# Side-chain swaps in a nanobody against an Smr domain-containing protein

The target is an Smr domain-containing protein from the Terrabacteria group, and the sequence used may be a single domain of it. The modelled site combines its N-terminal segment, including a strand and the following loop, with a helix face and another strand.

Target sequence: MYRVDLHLKGETTESALYHLKQAIALSRKQHEKVLCAIVGYGSRGGTHKIQTAVLQELAVLKEKKQVKDYIIGSDMDLFSPRYQQLKGKEWIPEEVKRAKNPGEVIIIL

Starting nanobody: QVQLVESGGGLVQAGGSLRLSCAASGRTSSLVAVGWFRQAPGKEREFVAAINLRGGSTYYADSVKGRFTISRDNAKNTVYLQMNSLKPEDTAVYYCAAQTINFINYDDENVYVYWGQGTQVTVSS

Backbone model:
């Protein structure tokens, strides 16, 4: 599973979204089923600017069928309706499901 | 477009040292990480070391930890691989490679999009 870090110090939301799209394109070219985007967790004063922008963009990409689905790591709970409805969850490594990392977004390609 | 050129390879006795250089030119501001890979005759290319150019974090294959040091010159767009305590098993063609996307899979050659032509390192017994 590829892991792309989108929340480097000083990263703008525009740059993060550019890199997100490039990471998706490379991962698809390499025939990856899942991409992990590291978006951070309340960085720089508790704001979620990168996470919010990434989730908004992924909603658009899912609508355009350019990604199959996506989920915040903390929502990977067997009894969560979001997780139960997640497409392609069989491709997510079990250690990632157990970690439930709120600083990650798992993208099903 | 980015070009990578390795230098500093050569013949050295076991126990000796070499310093490899990877000089980048072109749109170097797009680079986010540099890695070194090596390929011995009849073997698959393997990860050696990487450096994240933004934070300066370094990563090493277990076989070279404690002997090799990766570093950078912030002003010269050059990455170095200092190789100490060289062994015959270190004999290989050494390649530098670069990423433009910050994948943290530093040991996976498929995340590197620019590659040098390689420099030969030969360690004699």
């Amino acid at each position: 599973m590829y892991r792309v870090d989108l929340h480097l110090k000083g990263e703008t939301t525009e740059s993060a979204l550019y890199h997100l799209k490039q990471a998706i394109a490379l991962s698809r070219k390499q025939h990856e089923k899942v991409l992990c985007a590291i978006v951070g967790y309340g960085s720089r004063g508790g704001t979620h600017k990168i996470q919010t922008a990434v989730l908004q963009e992924l909603a658009v990409l899912k609508e355009k069928k350019q990604v199959k689905d996506y989920i915040i790591g903390s929502d990977m709970d067997l009894f969560s309706p979001r997780y139960q409805q997640l497409k392609g969850k069989e491709w997510i490594p079990e250690e990632v499901k157990r970690a439930k990392n709120p600083g990650e977004v798992i993208i099903i390609l | 477009q980015v070009q990578l050129v390795e230098s500093g390879g050569g013949l050295v006795q076991a126990g000796g040292s070499l310093r490899l250089s990877c000089a980048a030119s072109g749109r170097t501001s797009s680079l986010v990480a540099v890695g070194w890979f090596r390929q011995a005759p009849g073997k698959e290319r393997e990860f050696v070391a990487a450096i994240n150019l933004r934070g300066g974090s370094t990563y090493y294959a277990d076989s070279v930890k404690g002997r090799f040091t990766i570093s950078r010159d912030n002003a010269k767009n050059t990455v170095y691989l200092q190789m100490n305590s060289l062994k015959p098993e270190d004999t290989a063609v050494y390649y530098c490679a670069a990423q433009t996307i910050n994948f943290i899979n530093y040991d996976d050659e498929n995340v590197y999009v620019y590659w040098g032509q390689g420099t030969q390192v030969t360690v004699s017994s």

The nanobody reaches the site mainly through CDR3, which forms backbone hydrogen bonds with target Arg3 and Asp5 and lies against the helix from Gln22 to Gln30. All structures and outcomes here come from computation, and none has been measured. Each design is built on and compared with the template, the best design so far, which is initially the starting nanobody. Swaps always refer to nanobody residues.

## I101H + F103S + N105Y

In CDR3, Ile101 rests on target Gln22 and Ala23, and Phe103 on Tyr2, Val4, Ala23 and Leu26. Binder Asn105 touches target Tyr2 and hydrogen-bonds to the backbone of Met1 and Arg3. With all three swapped, predicted affinity falls sharply. No reliable pose emerges, but serine plausibly leaves the hydrophobic surface beneath Phe103 uncovered.

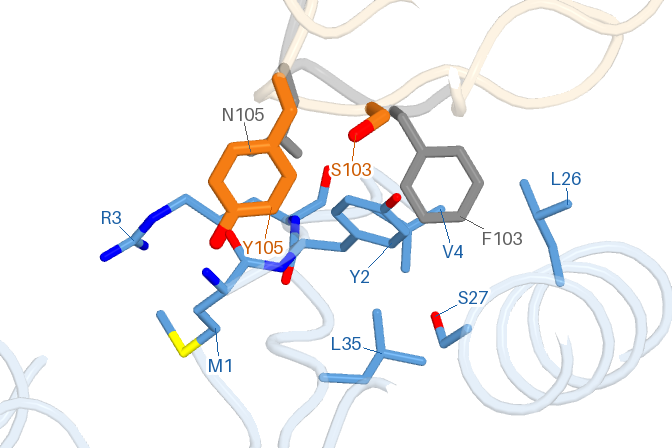
N105Y and F103S are overlaid on the earlier pose near target Met1, Tyr2, Val4 and Leu26, with old side chains gray, new ones orange and target residues blue. Here and below, any dashes link polar atoms that lie close in one sampled model; some don't hold up in repeat predictions, and the text doesn't count them.

## I101W + F103I + N105K

These swaps change the same contacts with the target's helix and N-terminus, keeping positions 101 and 103 hydrophobic. The calculation strongly disfavors the design. Its placement is uncertain; shape may matter as well as hydrophobicity, or lysine may fail to replace asparagine's hydrogen bonds.

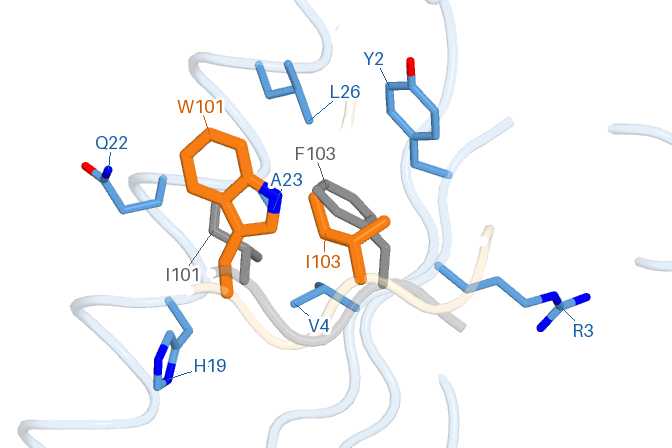
F103I and I101W are shown near target Tyr2, Val4, Gln22 and Ala23.

## R54Q + I104V + N105F

Arg54 in CDR2 touches target Leu8 and forms a salt bridge with Glu11. Binder Ile104 pairs with the backbone of target Arg3 and contacts both Arg3 and Ile38, while Asn105 bonds to the target's N-terminal backbone. The swaps are predicted to destabilize the complex greatly. Without a dependable pose the cause is unresolved, although a phenyl ring cannot supply the hydrogen bonds of an amide.

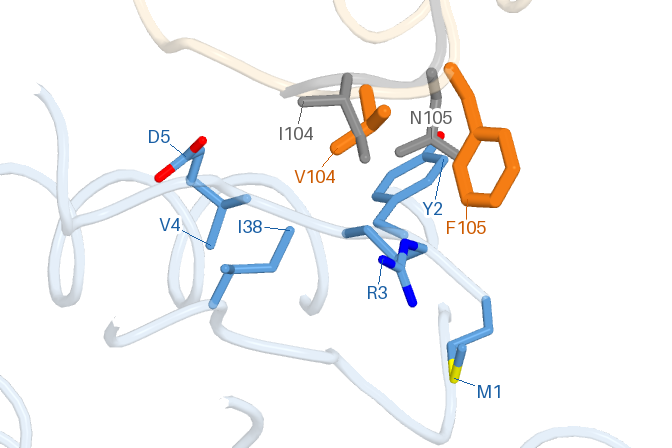
I104V and N105F appear beside target Met1, Tyr2, Arg3 and Ile38.

## I101L + N105D

Ile101, on target Gln22 and Ala23, becomes its isomer, and Asn105, bonded to target Met1 and Arg3, becomes its acidic counterpart. Predicted affinity is essentially unchanged, and the template stays. Leucine keeps both helix contacts and adds target His19. Aspartate retains the Tyr2 contact and the Arg3 bond but loses the bond to Met1. Both positions appear to accept close analogues, unless a gain at one masks a loss at the other.

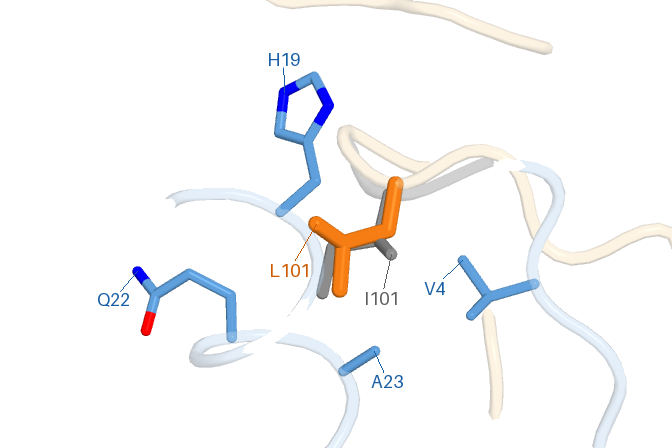
I101L is shown among target Val4, His19, Gln22 and Ala23.

## F103L + N110E

Phe103 spans target Tyr2, Val4, Ala23 and Leu26, and binder Asn110 lies against target Gln30. The predicted effect of replacing them is negative. Glu110 keeps the Gln30 contact and adds a hydrogen bond to it, but Leu103 reaches only Val4. The likely cost is that the smaller side chain no longer bridges strand and helix.

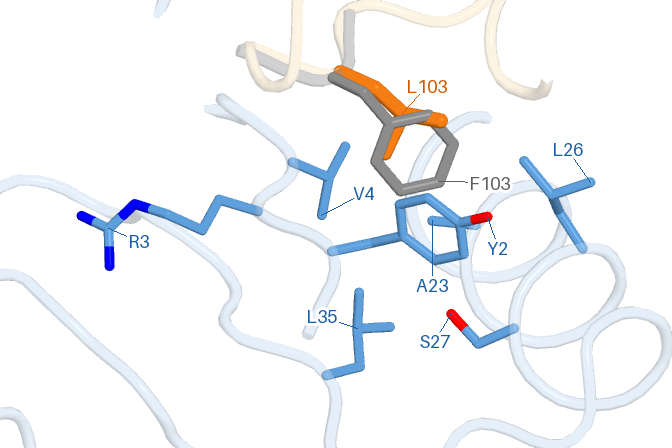
F103L is shown with target Tyr2, Val4, Ala23 and Leu26.

## I101R + F103T + N110V

All three original residues meet the target helix: Ile101 at Gln22 and Ala23, Phe103 at Ala23 and Leu26, and Asn110 at Gln30. The combination is predicted to weaken binding severely. The new contacts cannot be trusted, but a charge and a small polar group are probably poor replacements for two hydrophobic side chains.

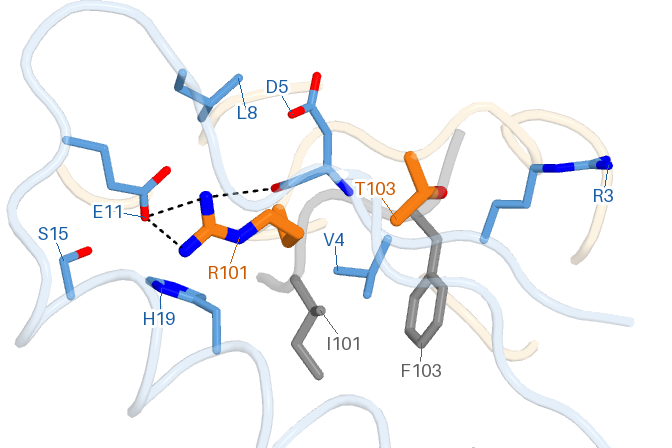
I101R and F103T are drawn with target Val4, Asp5, Leu8, Glu11 and His19.

## I101F + N102F + N110S

Asn102 makes a backbone hydrogen bond with target Asp5 and touches Leu8. It changes here along with the helix-facing Ile101 and Asn110. Predicted affinity drops steeply, and the nanobody has no well-defined placement. Two additional rings next to its Phe103 may crowd the loop.

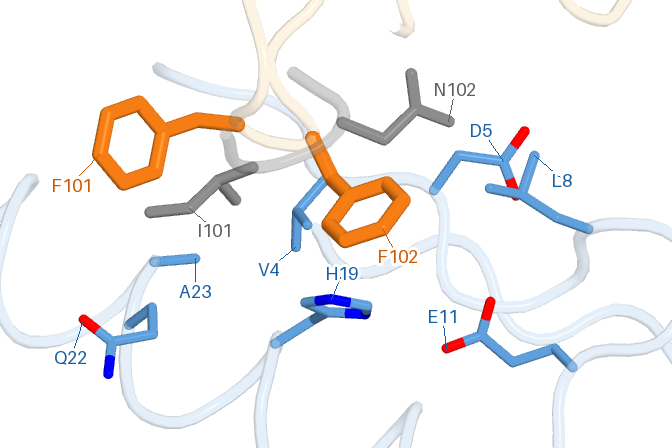
N102F and I101F appear near target Asp5, Leu8, His19 and Gln22.

## I101K + D108G + V111I

Ile101 sits on the target helix, while Val111 rests against target Tyr2 and Asp108 only grazes it. This design is heavily disfavored by the calculation. No credible pose explains why, though lysine may bring charge too near a nonpolar surface, and glycine may loosen CDR3.

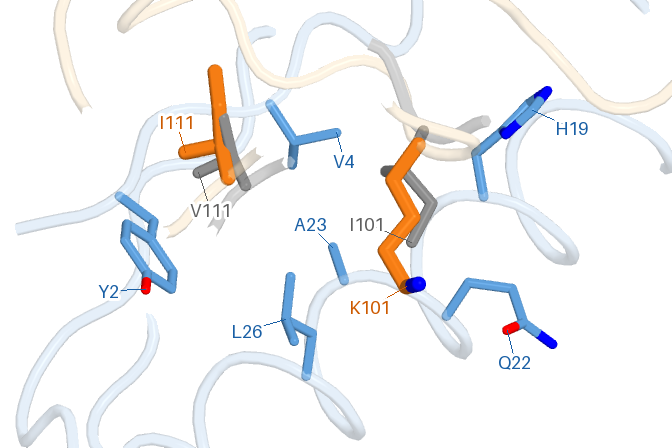
I101K and V111I are shown with target Tyr2, Gln22, Ala23 and Leu26.

## V34T + V113D

Neither Val34 in CDR1 nor Val113 in CDR3 has a persistent contact with the target. Making both polar is predicted to strengthen binding, and this design becomes the template. The new residues also make no lasting target contact. Elsewhere, binder Asp108 settles against target Tyr2, and Ile101 loses target Ala23. The contacts do not readily explain the gain, which may reflect an indirect adjustment of CDR3.

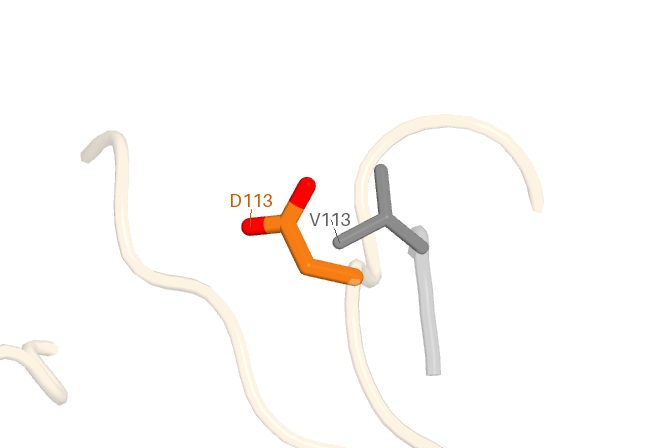
V113D is shown with no target residue close enough to draw.

## T100R + F103R + N110T

In the new template, Thr100 brushes target His19, Phe103 covers the patch between strand and helix, and Asn110 hydrogen-bonds to target Gln30. The predicted effect of these swaps is strongly negative. The pose is unreliable, but arginine at 103 would presumably be costly to bury against target Val4 and Leu26.

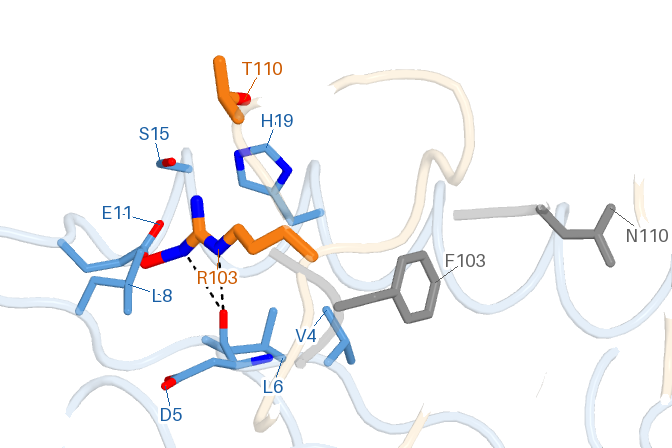
F103R and N110T are drawn with target Val4, Asp5, Leu8, Glu11 and His19.

## F103W + I104A + N105M

These consecutive residues follow the target's N-terminal segment, with Phe103 on Tyr2 and Val4, Ile104 on Arg3 and nearby Ile38, and Asn105 bonded to Met1 and Arg3. Swapping them is predicted to destabilize the complex substantially. Trp103 keeps the old ring's contacts and adds Arg3. Ala104 preserves the backbone pairing but no longer reaches Ile38, and Met105 touches Tyr2 without making either hydrogen bond. The losses at 104 and 105 probably contribute, although tryptophan may carry its own cost.

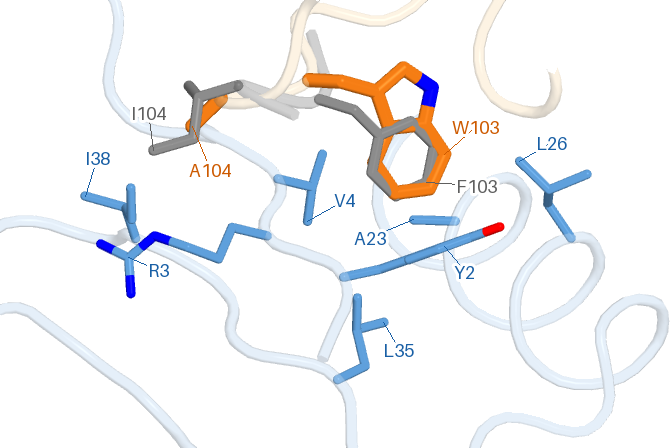
F103W and I104A appear among target Arg3, Val4, Leu26 and Ile38.

## I104Q + V111F

Ile104 lies against target Arg3 and Ile38, and Val111 against target Tyr2. With glutamine and phenylalanine in their places, predicted affinity falls a long way. The geometry is unresolved; a polar amide may suit Ile38 poorly, or the ring may not fit beside Tyr2.

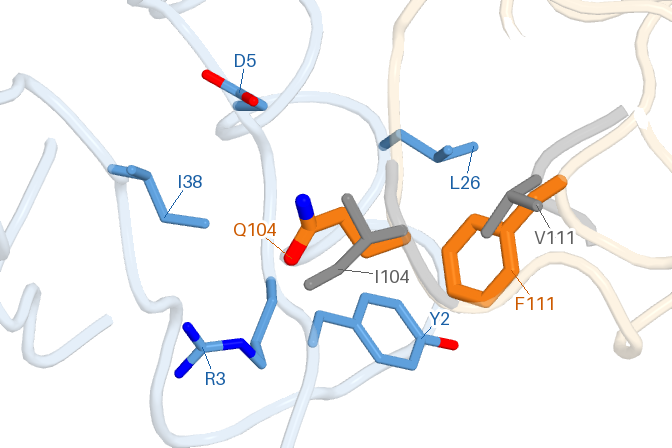
I104Q and V111F are shown near target Tyr2, Arg3 and Ile38.

## V32A + T100N + F103W

Val32 in CDR1 and Thr100 in CDR3 make only glancing contact with target Leu8 and His19, respectively, while Phe103 bridges strand and helix. The calculation disfavors the design. Ala32 and Asn100 have no consistent target contact, whereas Trp103 keeps the phenylalanine's partners and adds target Arg3 and Leu35. Touching more residues thus need not improve a design. The larger ring may fit less comfortably, or the light peripheral contacts may matter.

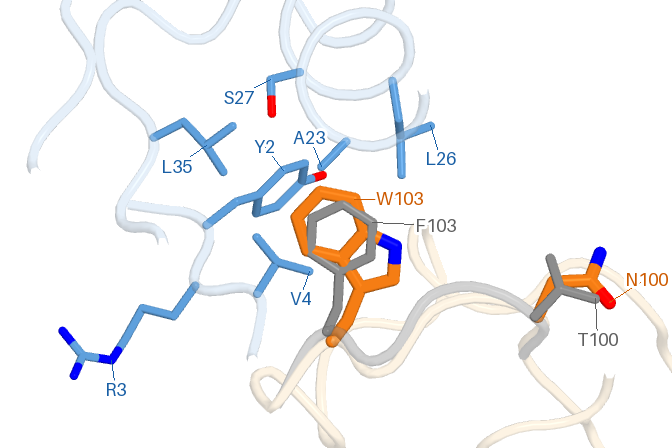
F103W and T100N are drawn with target Tyr2, Val4, Leu26 and Leu35.

## S30G + R54Y + I104L

Ser30 in CDR1 has no regular target partner. Arg54 contacts target Leu8 and Glu11, and Ile104 contacts target Arg3 and Ile38. Predicted affinity rises, and all three swaps pass into the template. Tyr54 keeps Leu8 but gives up the salt bridge, Leu104 reproduces the isoleucine's contacts, and Gly30 still has no partner. Binder Asn102 now also presses against target Asp5. The salt bridge appears dispensable in this setting, but no single swap can be credited with the gain.

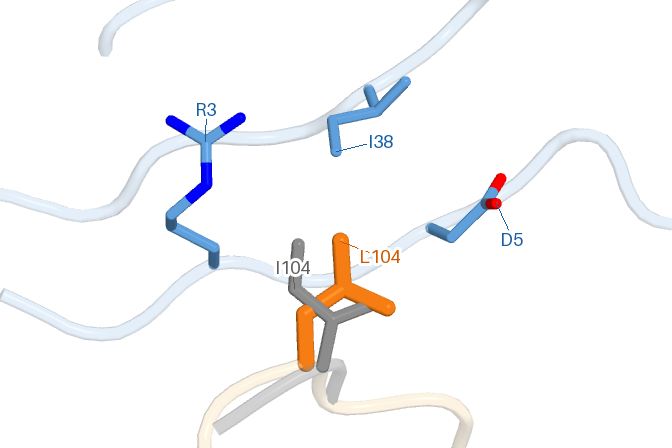
I104L is shown beside target Arg3, Asp5 and Ile38.

## T100S + N102V + F103H

Thr100 skims target His19, Asn102 meets target Asp5 and Leu8, and Phe103 occupies its hydrophobic patch. Together the swaps are predicted to weaken binding greatly. There is no trustworthy pose to inspect, but histidine, though aromatic, may be too small and polar to stand in for phenylalanine.

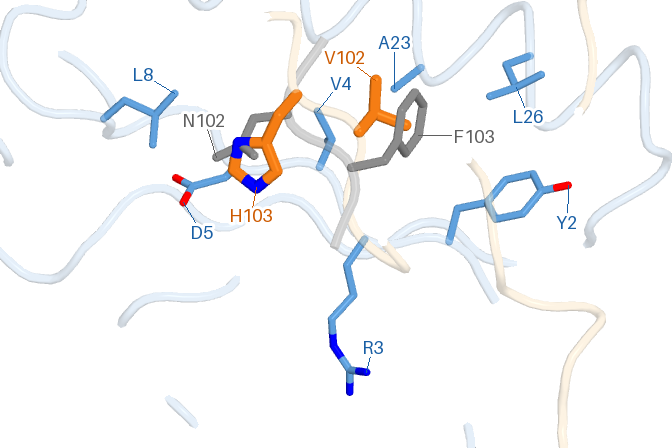
N102V and F103H appear with target Val4, Asp5, Leu8 and Leu26.

## Y54R + N102P + L104I

Tyr54, on target Leu8, and Leu104, on target Arg3 and Ile38, revert to their starting identities. Asn102, on target Asp5 and Leu8, becomes proline. The swaps are predicted to stabilize the complex and are carried forward. Arg54 regains the Glu11 salt bridge, and Ile104 keeps the same partners. Pro102 contacts target Val4, Asp5, Leu8 and His19, while neighboring Ile101 exchanges target His19 for Ala23 and Leu26.

The backbone bond to Asp5 survives, which is possible because proline, despite lacking an amide hydrogen, can still accept a bond through its carbonyl. Its ring plausibly adds nonpolar packing and stiffens the loop, although its effect is not separated from that of the reversions.

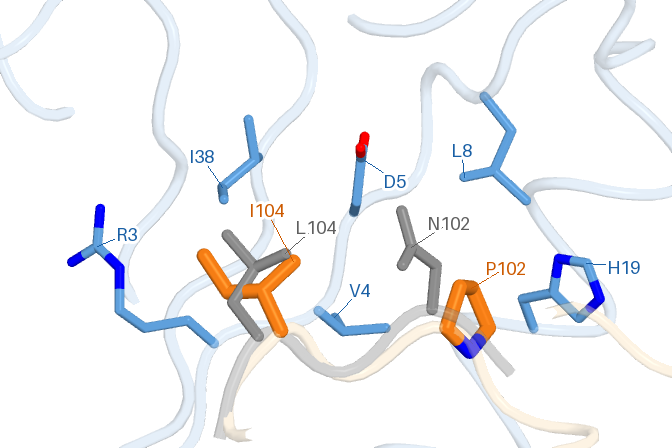
N102P and L104I are shown among target Arg3, Val4, Asp5, Leu8, His19 and Ile38.

## S30G + V34T + N102P + V113D in the complex

The best design overall carries these four net swaps, and its predicted affinity is far above that of the starting nanobody. Its interface is modelled with confidence.

Final nanobody: QVQLVESGGGLVQAGGSLRLSCAASGRTSGLVATGWFRQAPGKEREFVAAINLRGGSTYYADSVKGRFTISRDNAKNTVYLQMNSLKPEDTAVYYCAAQTIPFINYDDENVYDYWGQGTQVTVSS

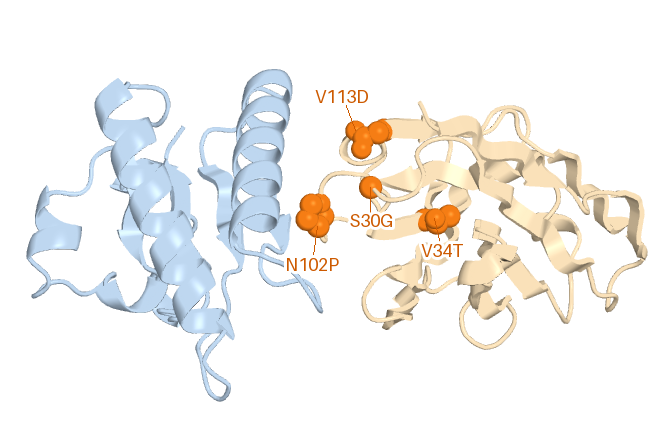
The whole final complex is shown with the target pale blue, the binder pale orange and the side chains that differ from the start as orange spheres.

The predictions favor a CDR3 that pairs its backbone with the target strand, through positions 102 and 104, and surrounds those bonds with well-fitted nonpolar side chains. Phenylalanine at 103 links the strand to the helix, and every design replacing it is disfavored, though always with other swaps present. Isoleucine or leucine suits position 101 on the helix and position 104 against target Ile38. Proline at 102 belongs to the most favored combination.

Position 105 appears to need a short polar side chain, asparagine or perhaps aspartate, that can bond to the target's N-terminal backbone. Around this core, binder Asp108 and Val111 lie on target Tyr2, Asn110 bonds to target Gln30, and Val32 and Arg54 cover target Leu8. The salt bridge from Arg54 to target Glu11 seems optional, and swaps away from the interface can also help.

The calculations argue against combinations that put charged or aromatic residues at 101, replace the phenyl ring at 103, shorten 104 or make it polar, or place long or bulky side chains at 105.